# Nanobody variants against a Pseudomonadota monooxygenase

The target is a monooxygenase from Pseudomonadota: MHILVINFTAETTPEQFDDLVKEDAPVFAAIEGLIHKNFIFNHEEKTYGGVYMFESKAAVKAYMAGDVFKSVVENPEWSDHLVRHYEVHSEASDIQNKIKQSKT

The starting nanobody, numbered sequentially along its chain, is: QVQLVESGGGLVQAGGSLRLSCAASGRTSSIFAMGWFRRAPGKEREFVATITWDSGLTFYTDSVKGRFTISRDHAKNTVSLQMNSLRPEDTAVYYCAAKLLEVGEYEMTYKRYWGQGTRVTVSA

This is the structural model for those sequences.
């Protein structure tokens, strides 16, 4: 599994941001290899973005070559994009999950 | 690290035309997009037009569509804004902007850099 983190700066109101993410959210259901996306925001710092869980590094690379990603980085009103991706340590992450499941 | 030098500002009558130019120097191989923002007296800086450096995709704010045309010259690392049918409300300081892409092994950053600005005054 592979995590993609995107952050950027935007001048937006909370209402404008809420409308935008609700309009855009269905698009991510069709993204190949995307398990889920958390839409993240900090209105006080005017920073926005997403935390994406992908099946693989290849899926992240394919997303970053696609039109949805291009629309994010090409938006002329958004700036200071930071795009980072990380491999998930599956053994350590699974230890917590196994413990929580054993308590059910 | 890019330096941006604007030119072409001035005073013009309403209905007239001006052409702004911005030359980039320094780390120009990292340019992802270039464009123009403006700040009118008493207002915040607003987006005017941008062009993506490799693909040439253009974006315009609604109030300038059909009147302003952005273009780029790769060989000279220059972006230009042709401003036609100018109106008094186009009066502003126009800033060249560049968005640079830095690519690392596991991260990408897009940073914006600004020119000093060039004044455009459109008289009634």

None of these binders has been made or assayed; all structures and binding effects are predictions.

## CDR2 and the CDR3 strand

Carrying T52R/Y106E, the modelled complex appears far less stable than the starting one. Originally, the binder's Thr52 in CDR2 rests against target Glu74, while its Tyr106 in CDR3 lies against target His85 and pairs with it through the backbone. The mutant cannot be placed reliably on the target, and either new charge could be responsible.

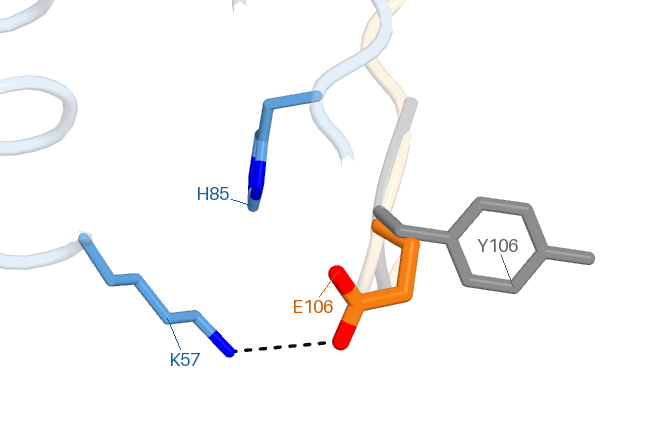
Y106E beside target Lys57 and His85, with the old side chain in gray, the new one in orange and target residues in blue. Here and below, any dashes link polar atoms that lie close in one sampled model; the text goes by what most predictions agree on, which may be fewer bonds.

My guess from the prediction is that M108Y strengthens binding. Met108 in CDR3 touches target Met64 and forms a backbone hydrogen bond with target Val83. Tyrosine keeps both and also packs against Val83, which may outweigh the loss of a backbone bond between binder Tyr110 and target Asp80. This mutant becomes the working design.

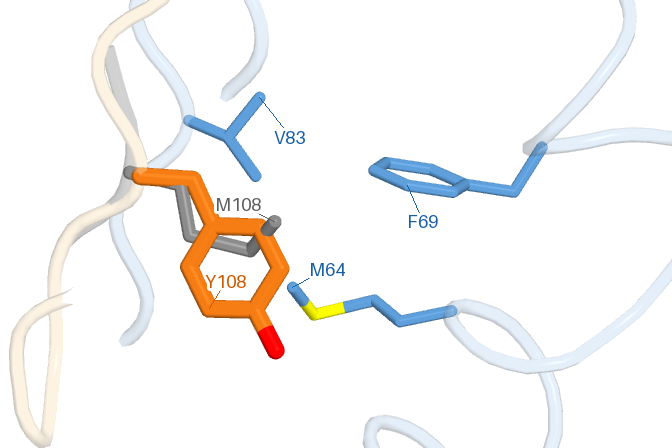
M108Y beside target Met64, Phe69 and Val83.

For Y106E/Y108M, the computed result is a large loss of binding relative to the working design. There, Tyr106 contacts target His85 and also packs against and hydrogen-bonds to target Lys57; the mutant has no dependable binding mode. Since Y108M restores the original methionine, only Y106E separates this sequence from the start, suggesting that glutamate is a poor substitute for the ring.

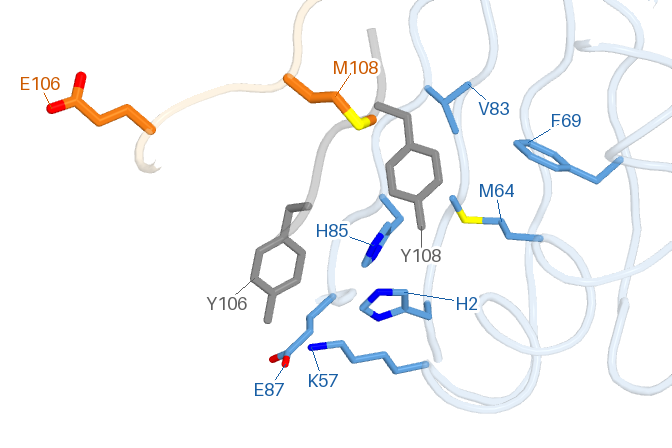
Y108M and Y106E laid onto the earlier design's pose, near target Lys57, Met64, Phe69, Val83 and His85.

## CDR1 and CDR2 around target Glu74

If you make T52D/E105P, predicted binding drops sharply, and the nanobody's placement becomes uncertain. Aspartate at 52 would put a negative charge beside target Glu74. Proline would remove the salt bridge from binder Glu105 to target Lys57 and constrain a backbone that hydrogen-bonds to target His85. Either effect could account for the loss.

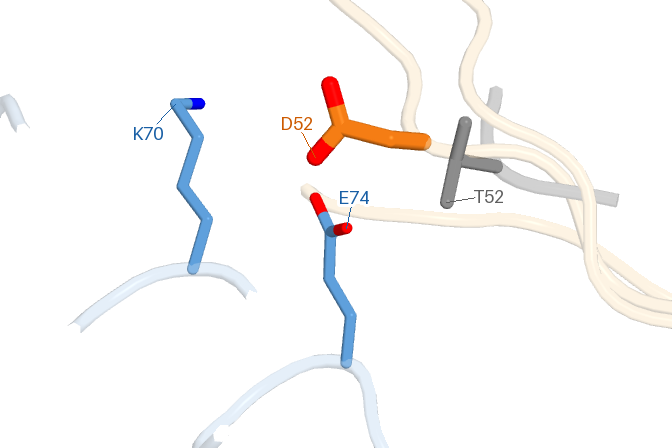
T52D beside target Lys70 and Glu74.

I'd call F32L/L57A a heavy loser for predicted binding. Phe32 in CDR1 covers Val73 and Glu74 on a target helix, whereas binder Leu57 only grazes Glu74. With both side chains smaller, no convincing complex emerges. The more substantial contact makes Phe32 the likelier cause, though the pair does not establish that.

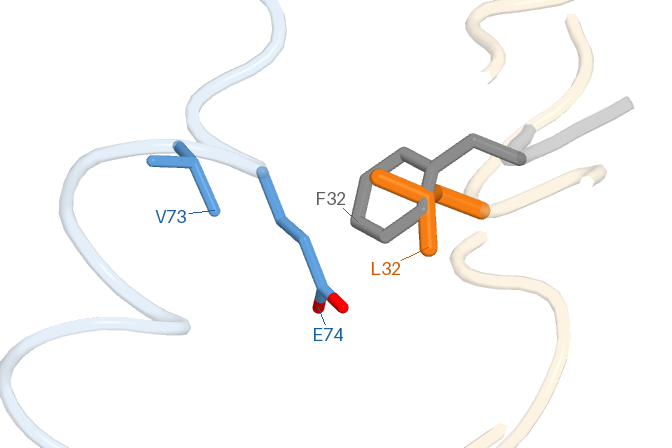
F32L beside target Val73 and Glu74.

## The end of CDR3 and its surroundings

With T52A/Y110F, the complex is predicted to be much less stable than the working design, and its geometry is unresolved. Alanine trims the side chain that meets target Glu74. Binder Tyr110 packs against target Val73 and His81 and pairs with the His81 backbone. Phenylalanine removes only its hydroxyl, but the accompanying mutation prevents us from judging that group alone.

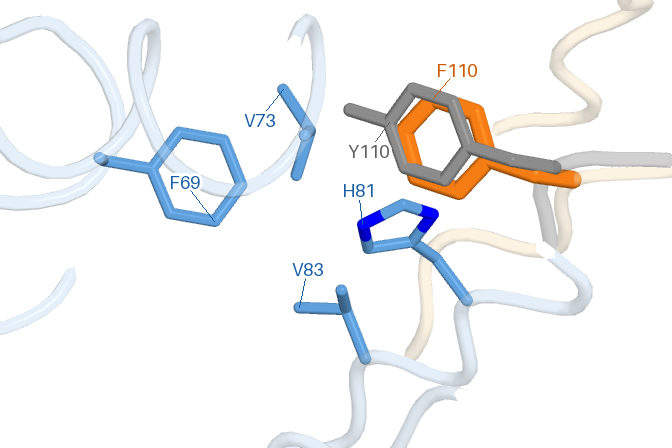
Y110F among target Phe69, Val73, His81 and Val83.

I expect R112F to weaken binding greatly. Binder Arg112 donates hydrogen bonds to the backbone of Pro76 and Trp78 in a target loop. Phenylalanine's side chain has no donor, and this mutation alone leaves the nanobody without a credible fit. The inference is that the loop's carbonyls need a polar partner here.

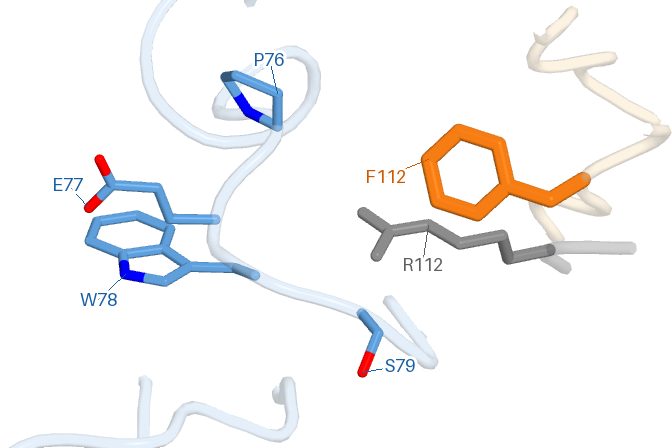
R112F beside target Pro76, Glu77, Trp78 and Ser79.

## The contact with target Met64

For T58L/Y108E, the computed result is a gain in binding, and both mutations enter the working design. Neither threonine nor leucine at binder position 58 touches the target consistently. Glu108 keeps the contact with target Met64 and the backbone bond to Val83, but gives up tyrosine's packing on Val83.

Elsewhere, binder Tyr110 regains its backbone bond to target Asp80, and binder Arg112 settles against target Ser79. Against that, binder Glu105 loses its bond to target His85, and binder Glu44 approaches the like-charged target Glu11. These mixed changes do not clearly explain the gain, and neither mutation can take sole credit.

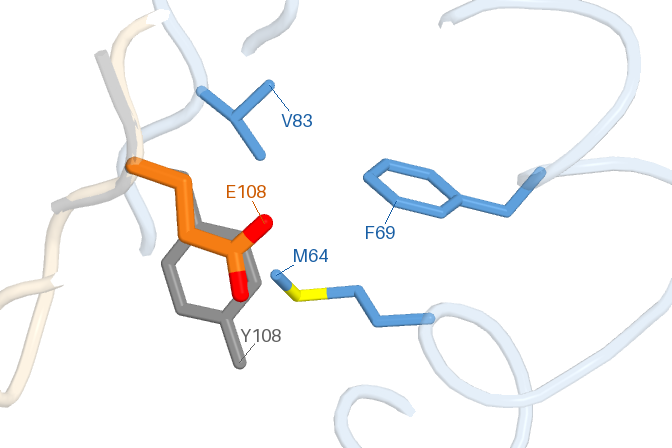
Y108E beside target Met64, Phe69 and Val83.

If you now make Y106E/E108M, predicted binding falls steeply, with no trustworthy bound arrangement. Methionine at 108 makes the same contacts with target Met64 and Val83 in the starting design as glutamate does in the working one. Suspicion therefore falls again on removing the Tyr106 ring from beside target His85.

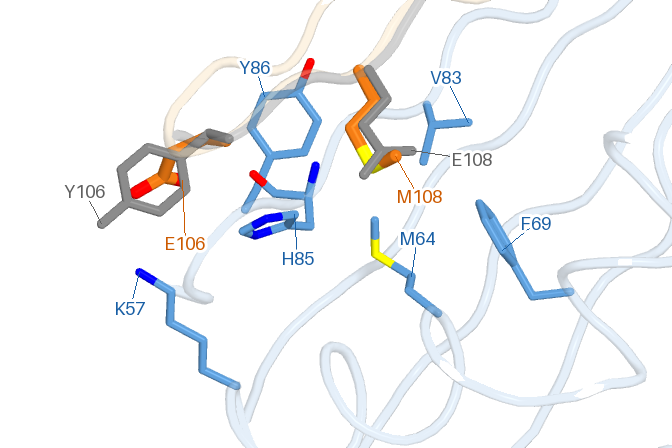
E108M and Y106E near target Lys57, Met64, Val83 and His85.

## The target surface from Val73 to His81

I'd rate F32I/R112G a loser by a wide margin for modelled binding. Isoleucine replaces the flat ring on target Val73 and Glu74 with a branched chain. Glycine removes the side chain that reaches target Pro76, Trp78 and Ser79. The mutant's position is too uncertain to show which matters more.

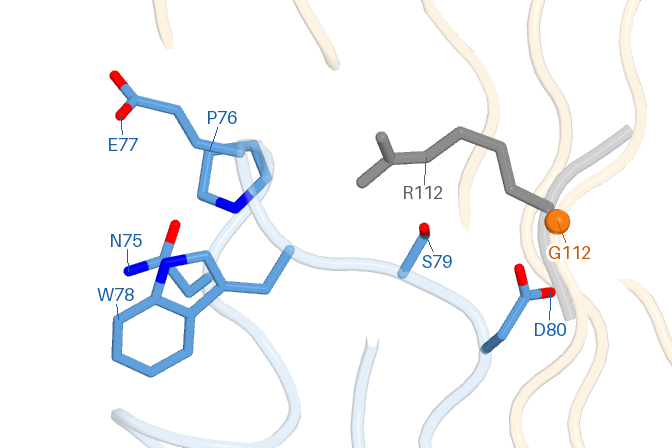
R112G beside the target stretch from Asn75 to Asp80.

Carrying F59N/Y110I, the computed complex appears far less stable and has no well-defined arrangement. In the working design, Phe59 of CDR2 lies against target Glu74 and Pro76, and Tyr110 against target Val73 and His81. Aromatic faces often pack well on proline and valine, so losing either ring could be costly.

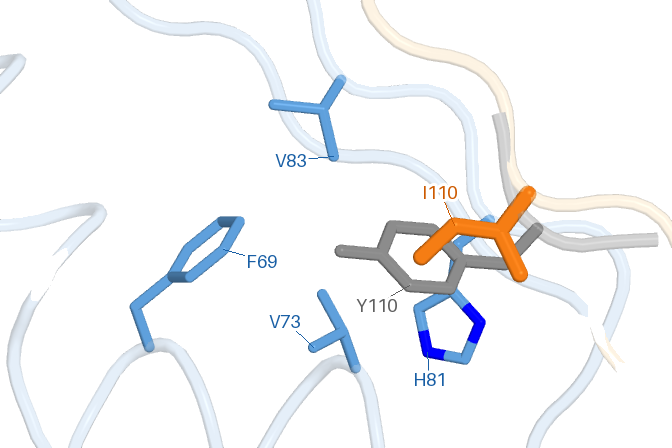
Y110I among target Phe69, Val73, His81 and Val83.

My reading of the prediction is that K99A/R112K weakens binding severely; no reliable fit remains. Binder Lys99 hydrogen-bonds to the backbone of target Val73, Asn75 and Trp78, its ammonium group suiting the carbonyls where the helix gives way to a loop. Alanine cannot do this. Lysine at 112 retains the charge but lacks arginine's broad array of donors, and its own effect cannot be separated here.

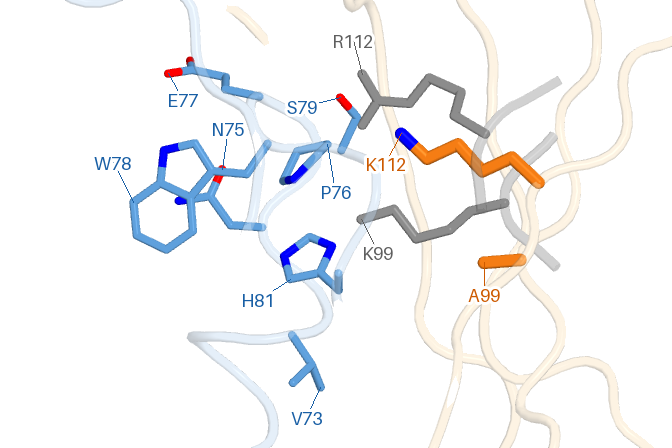
R112K and K99A near target Val73, Asn75, Pro76, Trp78 and Ser79.

For Y110Q, the result is a large predicted loss, leaving the bound geometry in doubt. Glutamine could in principle keep the backbone bonds to target Asp80 and His81, but it cannot reproduce tyrosine's broad packing against Val73 and His81. This single mutation suggests that the side chain itself matters, perhaps by holding the paired backbones in place.

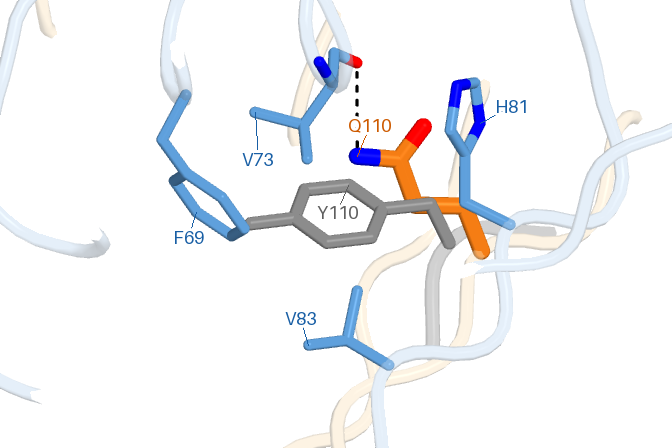
Y110Q among target Phe69, Val73, His81 and Val83.

If you make L57K/R112Y, predicted binding goes up greatly, and both mutations join the working design. Where leucine only brushes target Glu74, the binder's new Lys57 forms a salt bridge. Tyr112 loses arginine's bond to target Trp78, but keeps the bond to the Pro76 backbone and the contact with Ser79, and adds packing on Pro76.

Unlike the phenylalanine tried earlier, tyrosine offers a donor as well as a ring, which may explain why it is accommodated. How the gain divides between this and the salt bridge is unknown.

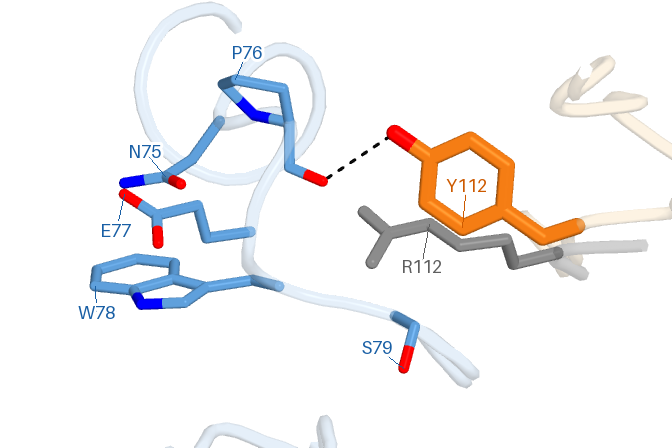
R112Y beside target Asn75, Pro76, Glu77, Trp78 and Ser79.

## The target strand and neighboring contacts

I'd call E107W/Y110N a major loser for expected binding, with no clear placement on the target. Binder Glu107 lies along target Leu82 and Arg84 and forms a salt bridge with the arginine, which bulky, neutral tryptophan cannot replace. Asparagine removes the Tyr110 ring from target Val73 and His81. Given Y110Q, that could suffice, so the cost of E107W remains open.

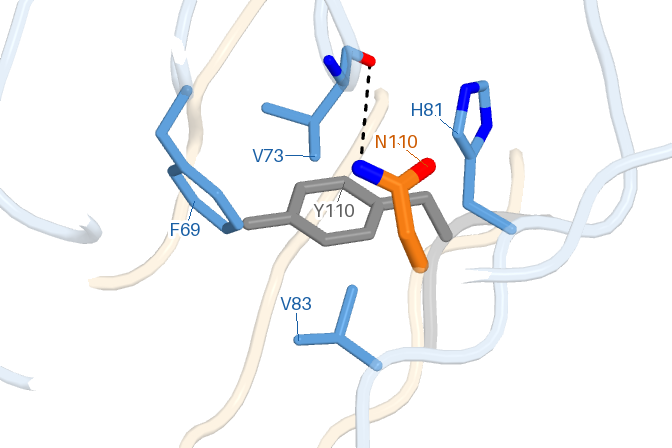
Y110N among target Phe69, Val73, His81 and Val83.

With T50L, the modelled complex appears about as stable as the working design. Threonine and leucine at this CDR2 position both touch target Pro76, suggesting that the contact does not depend on the hydroxyl and gains little from extra bulk. Thr50 stays.

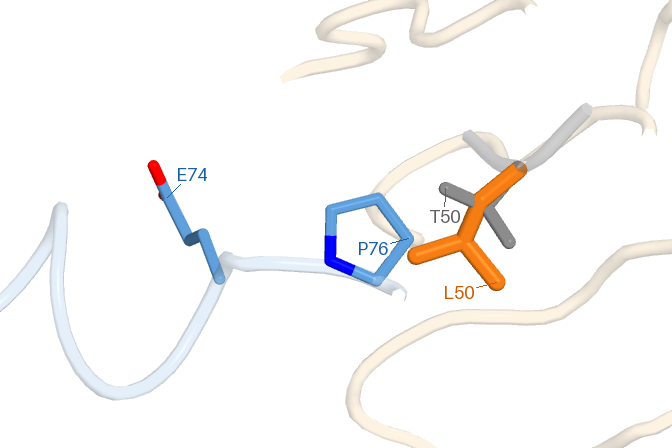
T50L beside target Glu74 and Pro76.

I expect E102D/E108R to leave binding essentially unchanged, and neither mutation is kept. Binder position 102 has no lasting target contact with either acid. Arg108, like glutamate, touches target Met64 and pairs with the Val83 backbone. Tolerance of this charge reversal suggests that the backbone and the aliphatic part of the side chain matter more than the tip.

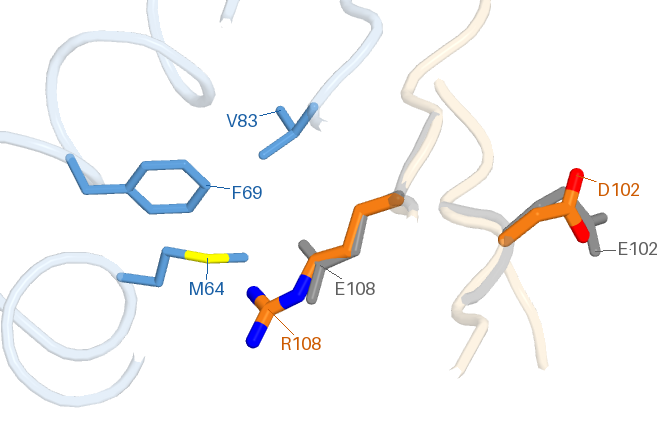
E108R and E102D, shown with target Met64, Phe69 and Val83.

## The interface as a whole

The best design carries L57K/T58L/M108E/R112Y and is predicted to bind far better than the start, with a confidently modelled interface.

Its sequence is: QVQLVESGGGLVQAGGSLRLSCAASGRTSSIFAMGWFRRAPGKEREFVATITWDSGKLFYTDSVKGRFTISRDHAKNTVSLQMNSLRPEDTAVYYCAAKLLEVGEYEETYKYYWGQGTRVTVSA

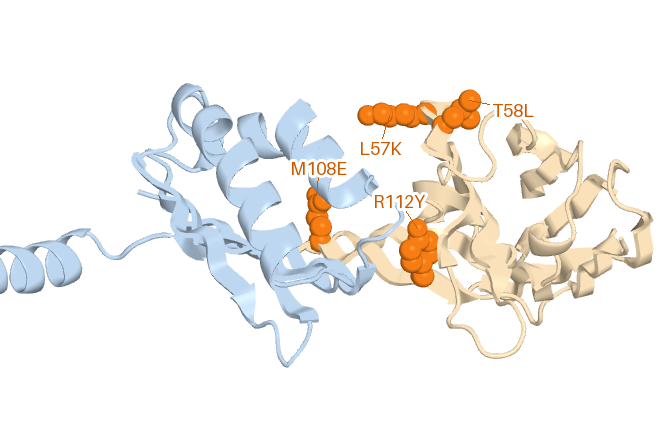
The final complex, with the target in pale blue, the binder in pale orange and side chains that differ from the start as orange spheres.

The predictions favor a CDR3 that pairs its backbone with the target strand from Asp80 to His85, using binder positions 106, 108 and 110. Tyrosine is preferred at 106 and 110, where glutamate and glutamine, respectively, are each enough to unsettle the complex. Position 108 accepts long side chains of varied chemistry, while Glu107 complements target Arg84.

Along the target's helix and loop, the favored binder has Phe32 and Phe59 for packing, Lys99 for the backbone carbonyls, and Thr52 and a positive Lys57 beside target Glu74. The evidence for these positions, as for Glu107, comes from contacts and paired mutations. Position 112 appears to need a donor that reaches the target's Pro76 backbone, with tyrosine also supplying packing, and position 50 takes threonine or leucine. The predictions argue against removing the aromatic rings at 32, 59, 106 and 110, placing a charge at 52, or leaving the target loop without hydrogen-bond donors.